# Shaping a minibinder against a GIY-YIG nuclease family protein

A phenylalanine, set in a helix among alanines and leucines, marks this site on the target, a GIY-YIG nuclease family protein from Alcaligenaceae. The binder is a helical protein of 74 residues. Nothing here is measured in a lab: structures and outcomes alike come from computer prediction.

Target sequence: MNYYPHQATDFTPGVKVSRLPVVYVLSTADMAFIKIGRTVSIKQRLINIQSGCPFDLSLWLTIRTPKPAEVERAAQCLLAHCCTRGEWFEPEGKDLDLISAFFQATNLNVREAARALL

Starting binder: MEELFEAIKSFDMEKIKKIAEEFIENGGKSKESLKQFMEDLMDFVDDDMSDEEVIAFLLVFAILKQGLKELSSQ

Predicted complex (target, then binder):
Amino acid sequence: MNYYPHQATDFTPGVKVSRLPVVYVLSTADMAFIKIGRTVSIKQRLINIQSGCPFDLSLWLTIRTPKPAEVERAAQCLLAHCCTRGEWFEPEGKDLDLISAFFQATNLNVREAARALL
Amino acid sequence: MEELFEAIKSFDMEKIKKIAEEFIENGGKSKESLKQFMEDLMDFVDDDMSDEEVIAFLLVFAILKQGLKELSSQ
Repeated sequence: MNYYPHQATDFTPGVKVSRLPVVYVLSTADMAFIKIGRTVSIKQRLINIQSGCPFDLSLWLTIRTPKPAEVERAAQCLLAHCCTRGEWFEPEGKDLDLISAFFQATNLNVREAARALL
Repeated sequence: MEELFEAIKSFDMEKIKKIAEEFIENGGKSKESLKQFMEDLMDFVDDDMSDEEVIAFLLVFAILKQGLKELSSQ
């Protein structure tokens, strides 16, 4: 992952690419519920999820990674204690800080991420 | 530490989380001990690590940072 921690936001203009898959966190406005998932098409996935949800959802955190299943699993493991159903979570403030720190770290190489977390 | 490193090598996220949380609960009761533990983990960070190992280390560091934050708010 050292060669990918900052590549999650890589963009090449003018190239229609199957860009790196996205691991995402959706949240309700009050942050009472979040969904952690992965997709190759974030725009279509958001539309589909929103259509089945009575609350407005925002895209809170993203990371583009060549290892989406592994990143998703780690993120869901971090919050497993507040899982309500499937990929939905009822986080408290410290849980929100934890998942935010993890997503920030995955945008950096591992040494930079470790120093930033100290 | 060796148990944590073995869990990282096997990408056992549930075990990794458990070990890191147990360290905070039982051994990492001061900012100094948590910082030293994170520095010790940095000695095992290698440019040749697999993507899975990198993800596992990042999970450990995120958990330890939250522990440091909680100690600072006491």

Each trial makes one or more substitutions in the parent sequence, meaning the best binder so far, and is compared with it.

## Around target Glu70 and Cys77

Trial 1. How does I55Y affect the binder compared with the parent sequence?

Result: It is predicted to underperform. Binder Ile55, in helix 4, lies against target Glu70 and Val71. Tyrosine may be too bulky there, but the variant cannot be placed reliably on the target, so this is only an inference. Ile55 stays.

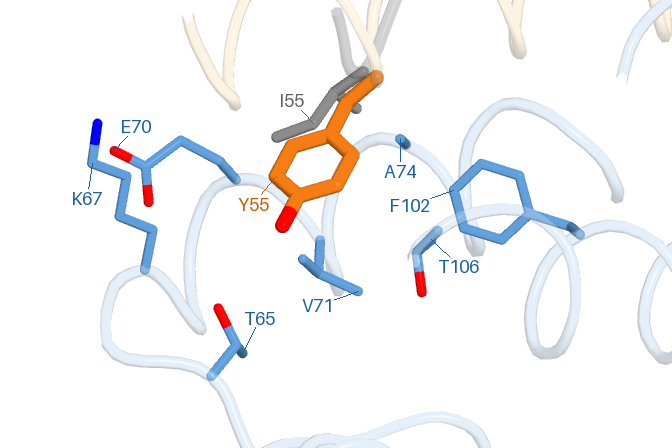
I55Y beside target Glu70 and Val71, with the old side chain gray, the new one orange and target residues blue. Here and below, any dashes link polar atoms that lie close in one sampled model; only those that persist from model to model count as bonds in the text.

Trial 2. Is K17M predicted to strengthen or weaken binding?

Result: Predicted to weaken it. Binder Lys17, in helix 2, rests on target Cys77 and Leu78 and hydrogen bonds to their backbone and to His81. Methionine has similar reach but no amino group to donate those bonds. That is a plausible cause, although the variant's placement is uncertain. Lys17 stays.

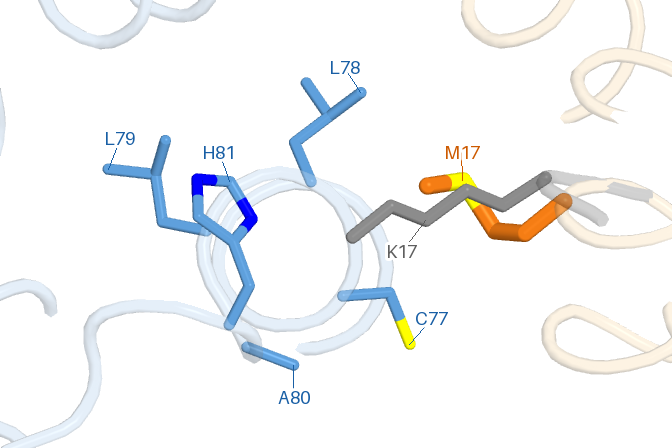
K17M beside target Cys77, Leu78 and His81.

Trial 3. Is binding preserved with E14D, D51N and A62G together?

Result: No, predicted binding is reduced. In the parent sequence, binder Glu14 grazes target Cys77, Asp51 meets Met1 and Lys67, and Ala62 touches Phe102. The substitutions shorten a side chain, remove a charge near a lysine and introduce a glycine that could loosen helix 4. No dependable complex emerges, and none can be singled out. All are dropped.

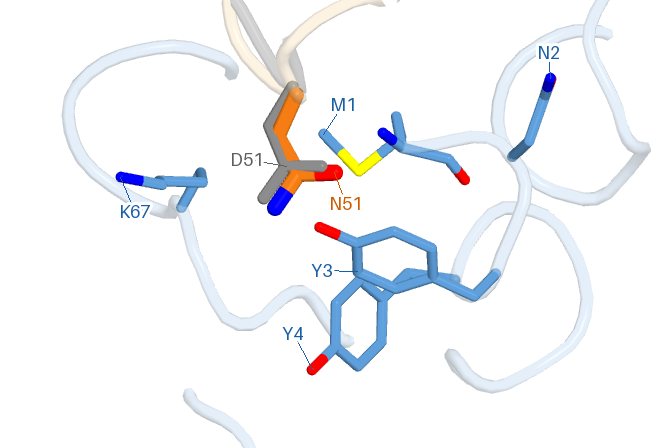
D51N near target Met1 and Lys67, with the variant laid onto the parent sequence's pose.

Trial 4. What is the verdict on D46G, D47Y and I55L together?

Result: Unfavourable; predicted binding goes down. Binder loop residues Asp46 and Asp47 have little contact beyond Asp47 brushing target Arg111. Leucine keeps position 55 hydrophobic but changes its branching beside target Glu70 and Val71. With no trustworthy model of the variant, either the loop or the helix could be responsible. The starting binder remains the parent sequence.

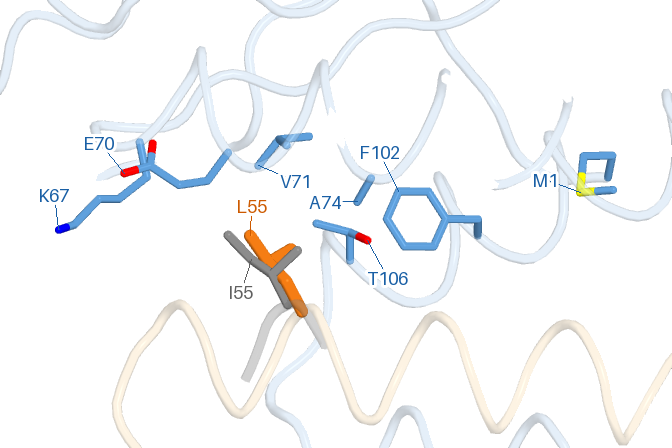
I55L beside target Glu70 and Val71.

## Binder helix 4 and the loop before it

Trial 5. How does Q66I compare with the parent sequence?

Result: It is predicted to outperform it by a wide margin. Binder Gln66 leans on target Lys94, whereas Ile66 settles against Asp97, Leu98 and Ala101. Binder Leu59 also gains contact with target Phe102. A branched hydrocarbon probably covers the nonpolar surface of Leu98 and Ala101 better than a polar amide can. Q66I is carried forward.

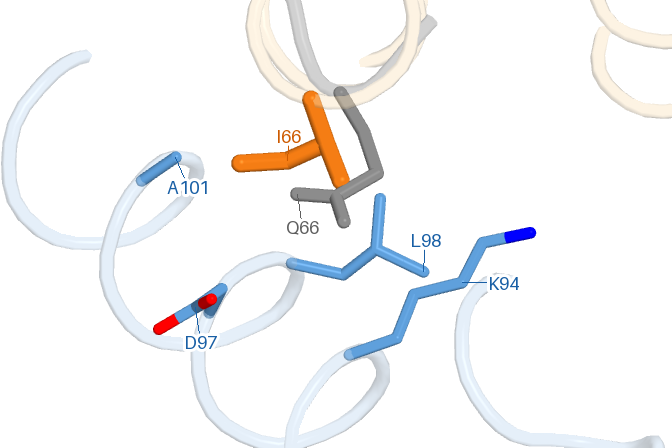
Q66I among target Lys94, Asp97, Leu98 and Ala101.

Trial 6. Is A62F predicted to strengthen or weaken binding?

Result: Predicted to weaken it greatly. Binder Ala62 sits against target Ala101 and Phe102, and the new ring also reaches Leu78, Leu98, Ala105 and Leu117. Despite other gains, binder Met13 and Glu14 lose target Cys77, and Lys17 loses its hydrogen bond to the Leu78 backbone. The ring seems to crowd the centre and shift helix 2, so touching more residues need not mean fitting better. Ala62 stays.

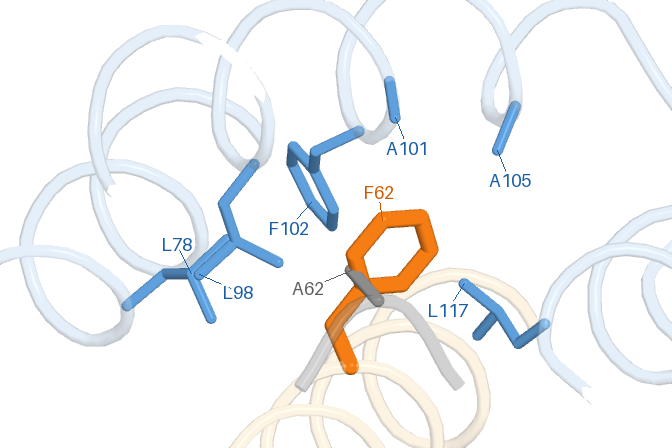
A62F among target Leu78, Leu98, Ala101, Phe102, Ala105 and Leu117.

Trial 7. Is binding preserved in the V45I variant?

Result: Yes, predicted binding is essentially preserved. Binder Val45, in the loop before helix 4, touches target Val110. The slightly longer isoleucine also meets Arg111 and hydrogen bonds to it through the binder backbone. Valine makes those same contacts in the starting model, so they may add little. Val45 stays.

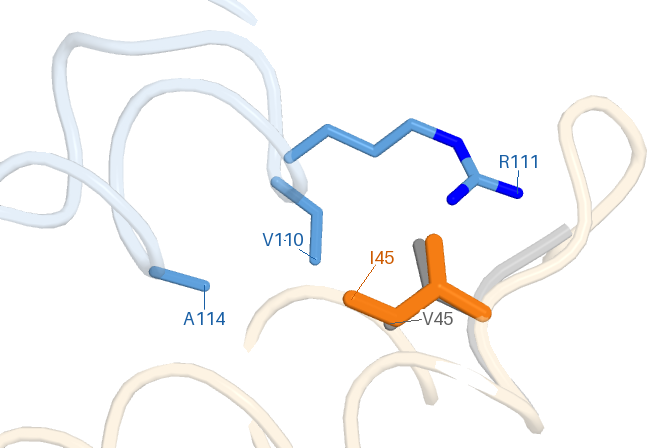
V45I beside target Val110 and Arg111.

Trial 8. What is the verdict on A62S?

Result: Neutral; predicted binding is flat. Binder Ser62 touches target Ala101 and Phe102 just as alanine does. Set beside A62F, this suggests that size matters more here than a little polarity. The parent sequence keeps alanine.

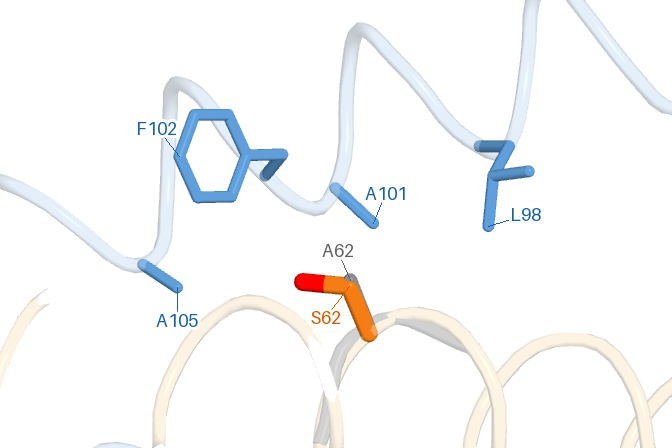
A62S beside target Ala101 and Phe102.

Trial 9. How does L59F affect the binder relative to the parent sequence?

Result: It is predicted to perform better. Binder Leu59 contacts target Ala74, Leu78 and Phe102. Phenylalanine keeps these and extends to Cys77, probably filling this hydrophobic patch more completely. The ring that is costly at position 62 apparently has room one helical turn away. L59F joins Q66I in the parent sequence.

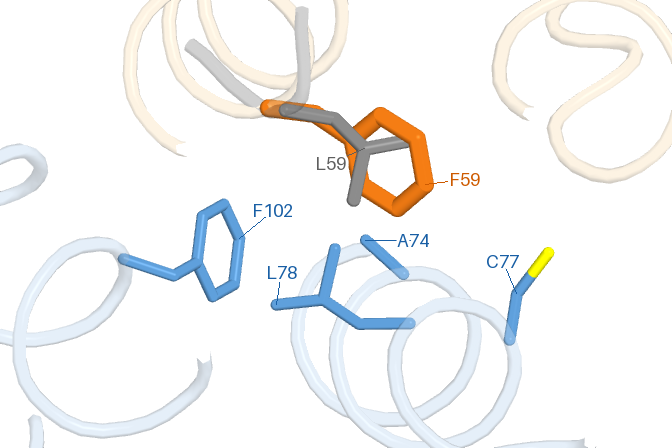
L59F among target Ala74, Cys77, Leu78 and Phe102.

Trial 10. With Phe59 in place, is V45I predicted to strengthen or weaken binding?

Result: Neither; predicted binding stays about the same. Binder Ile45 again adds packing and a backbone hydrogen bond with target Arg111. Meanwhile binder Met42 trades Arg111 for Leu118, and Phe57 and Phe61 lose target Val110. Gains and losses may cancel, and Val45 stays.

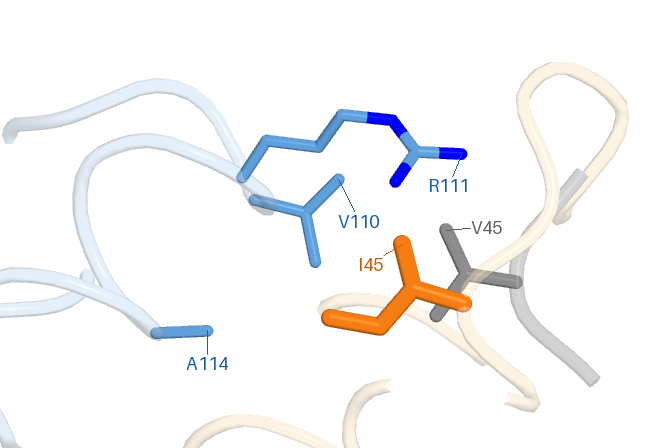
V45I near target Val110, Arg111 and Ala114.

Trial 11. Is binding preserved in the F59Y variant?

Result: No, predicted binding is sharply reduced. Binder Tyr59 touches target Ala74, Cys77, Leu78 and Phe102, as phenylalanine does, so the contacts alone do not explain the drop. The added hydroxyl may be cramped, or buried without a hydrogen-bonding partner, a cost that neither leucine nor phenylalanine pays. Phe59 stays.

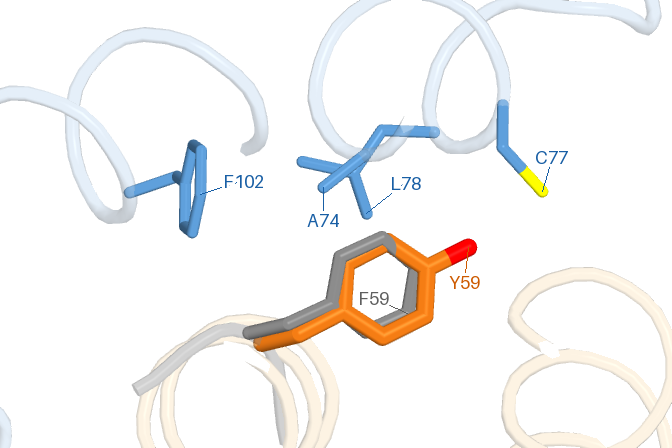
F59Y among target Ala74, Cys77, Leu78 and Phe102.

## The target's C-terminal stretch and the flanks of the site

Trial 12. What is the verdict on M42L?

Result: Neutral; predicted binding holds level. Binder Met42, in helix 3, lies against target Arg111 and Ala114, and leucine does likewise. The backbone of binder Val45 also picks up a hydrogen bond to Arg111. Either medium-sized hydrophobic side chain seems adequate, and Met42 is kept.

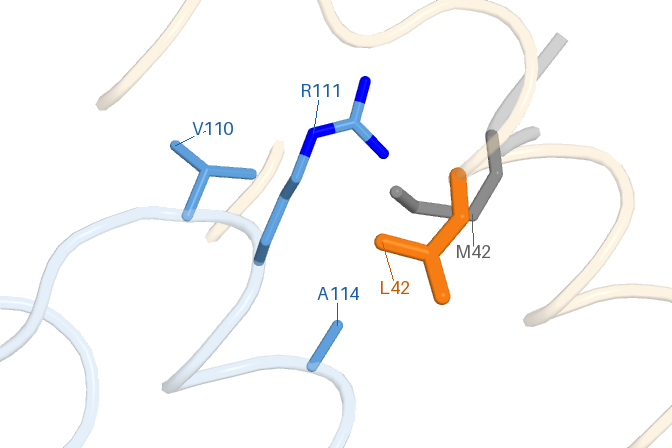
M42L beside target Arg111 and Ala114.

Trial 13. How do M42V, D47N and A62I together compare with the parent sequence?

Result: They are predicted to underperform it. The shorter binder Val42 only skims target Arg111, Ala114 and Leu118, and Asn47 gives up a faint contact with Arg111. Ile62 keeps target Ala101 and Phe102 and adds Leu98 and Leu117.

New polar contacts form, including a salt bridge from binder Glu70 to target Lys94. However, binder Phe59 loses target Phe102, and both Ile66 and the Lys69 salt bridge lose target Asp97. Crowding at 62 would agree with A62F, but thinner packing at 42 could also matter. All three are dropped.

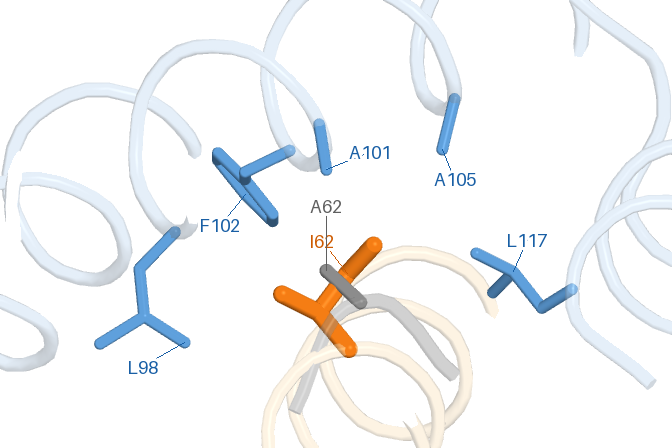
A62I among target Leu98, Ala101, Phe102 and Leu117.

Trial 14. Are F11W, K17Y and K65F together predicted to strengthen or weaken binding?

Result: Predicted to weaken it. Binder Trp11 still touches target Glu70, and Phe65 still touches Leu117. Tyr17 keeps only target Leu78, giving up Cys77 and the lysine's hydrogen bonds. Binder Phe57 and Phe61 also lose target Val110, and Phe59 loses Phe102, though Val45 gains its backbone bond to Arg111. The decline echoes K17M, but position 17 is not isolated here. None is kept.

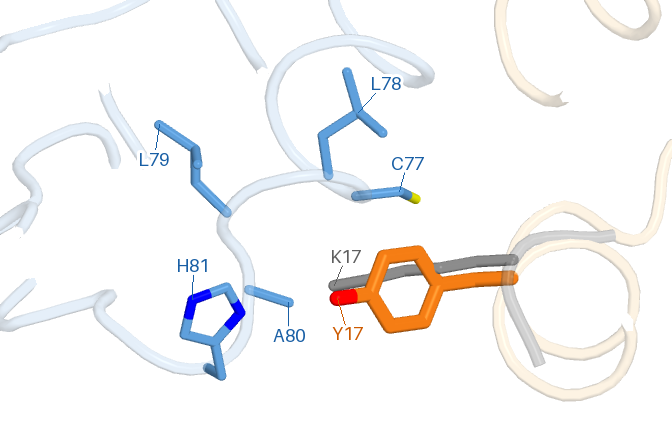
K17Y beside target Cys77, Leu78 and His81.

Trial 15. Is binding preserved in the L58T variant?

Result: Yes, it is predicted to be about unchanged. Binder Leu58, in helix 4, contacts target Ala105, Thr106 and Val110, while the smaller, more polar threonine meets Phe102 and Ala105. This position apparently does not need a large hydrophobic side chain. Leu58 remains.

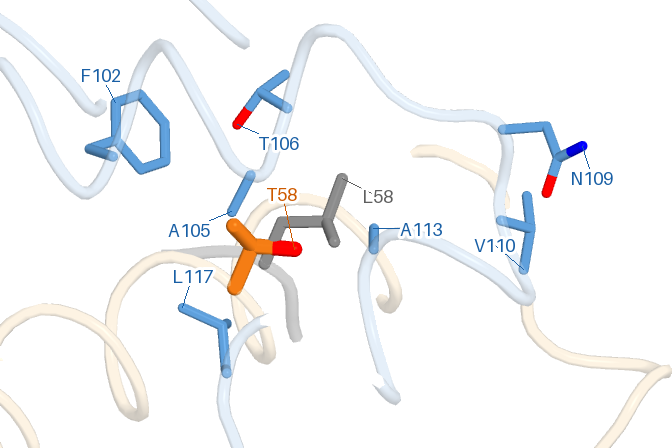
L58T near target Phe102, Ala105, Thr106 and Val110.

Trial 16. What is the verdict on M38V, E39A and V45I together?

Result: Favourable; predicted binding goes up. In binder helix 3, Val38 keeps methionine's contacts with target Leu117 and Leu118 and adds Ala114. Ala39 brushes Leu118, where glutamate has no lasting contact, and Ile45 engages Arg111 as before. Binder Lys35 now rests on target Leu118 and hydrogen bonds to its backbone, and binder Leu68 reaches Leu117, while Met42 loses Arg111.

Smaller side chains may let helix 3 sit closer to the target's tail. V45I alone is neutral, which points toward the other two or the combination, but neither is tested separately. All three are carried forward.

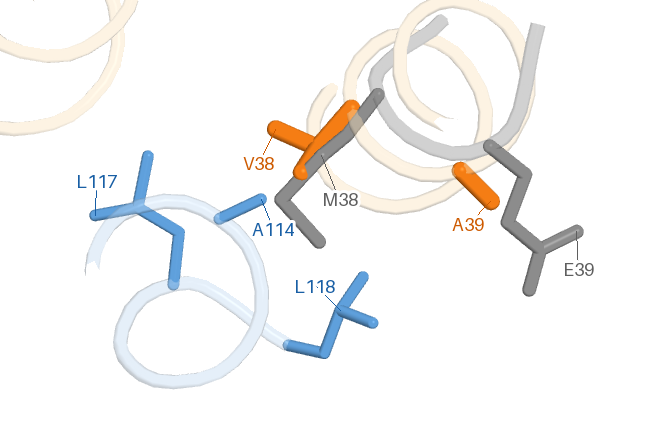
M38V and E39A beside target Ala114, Leu117 and Leu118.

Trial 17. How do K31I, D51E and L58S together affect the binder?

Result: The variant is predicted to match the parent sequence. Binder position 31 stays clear of the target, and Glu51 touches target Lys67 as aspartate does. Ser58 exchanges target Val110 for Phe102 and hydrogen bonds to the Ala105 backbone, which may offset its smaller surface. Binder Lys65 gains a hydrogen bond to target Gln104, while Glu52 loses contact with target Glu70. The set is not adopted.

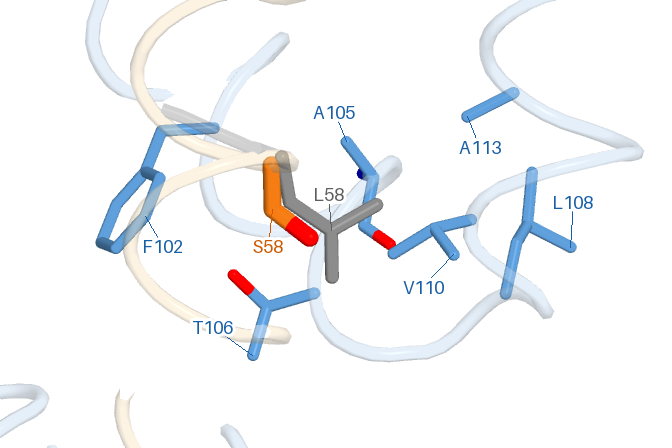
L58S near target Phe102, Ala105, Thr106 and Val110.

Trial 18. Is D46P predicted to strengthen or weaken binding?

Result: Neither; predicted binding is much the same. Binder position 46 only grazes target Arg111 with either residue, and binder Ile55 regains contact with target Glu70. The loop seems to accept proline's rigid backbone and the loss of a charge. Asp46 stays.

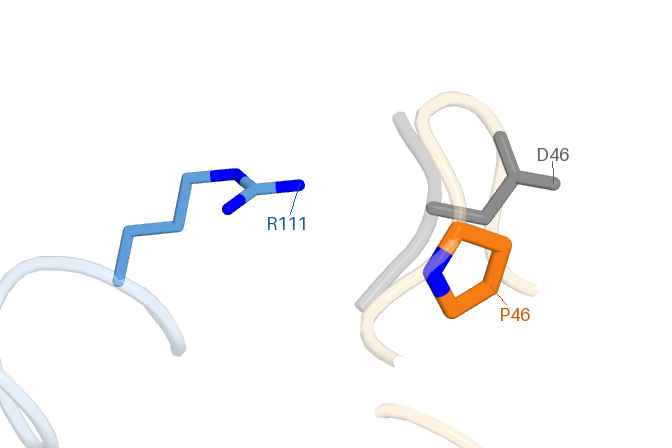
D46P near target Arg111.

## The whole interface

The best design comes from trial 16 and carries M38V, E39A, V45I, L59F and Q66I. It is predicted to bind far better than the starting binder, with a confidently modelled interface.

Final binder: MEELFEAIKSFDMEKIKKIAEEFIENGGKSKESLKQFVADLMDFIDDDMSDEEVIAFLFVFAILKIGLKELSSQ

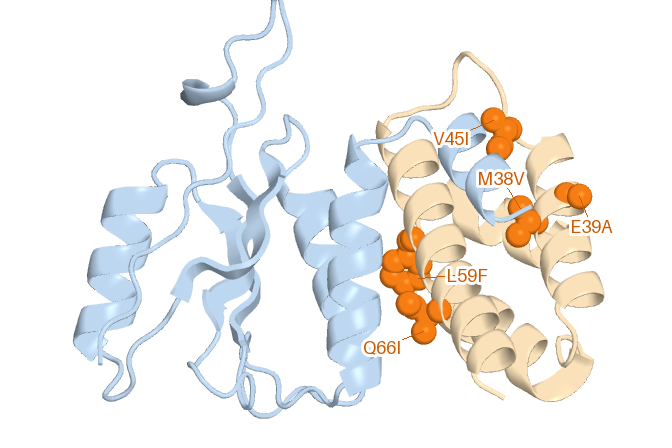
The final complex, with the target pale blue, the binder pale orange and side chains that differ from the start as orange spheres.

## What this target wants

The predictions favor a hydrophobic face on binder helix 4, sized position by position. Isoleucine at 66 covers target Leu98 and Ala101 and gives the largest predicted gain. Phenylalanine at 59 suits the patch formed by target Ala74, Cys77, Leu78 and Phe102. Between them, position 62 does best with alanine or serine. Isoleucine at 55, against target Val71, is worth keeping.

At the edges, the predictions favor binder Lys17, which hydrogen bonds to target His81 and the backbone of Cys77 and Leu78. They also favor binder Val38, Ala39 and Ile45 as a set along the target's C-terminal stretch. The final model includes salt bridges from binder Asp47, Glu52 and Lys69 to target Arg111, Lys67 and Asp97 respectively, though none is tested alone. There is latitude for leucine at binder position 42, proline at 46 and a small polar residue at 58.

The predictions argue against tyrosine at 55 or 59, a bulky side chain at 62, and giving up the lysine at 17.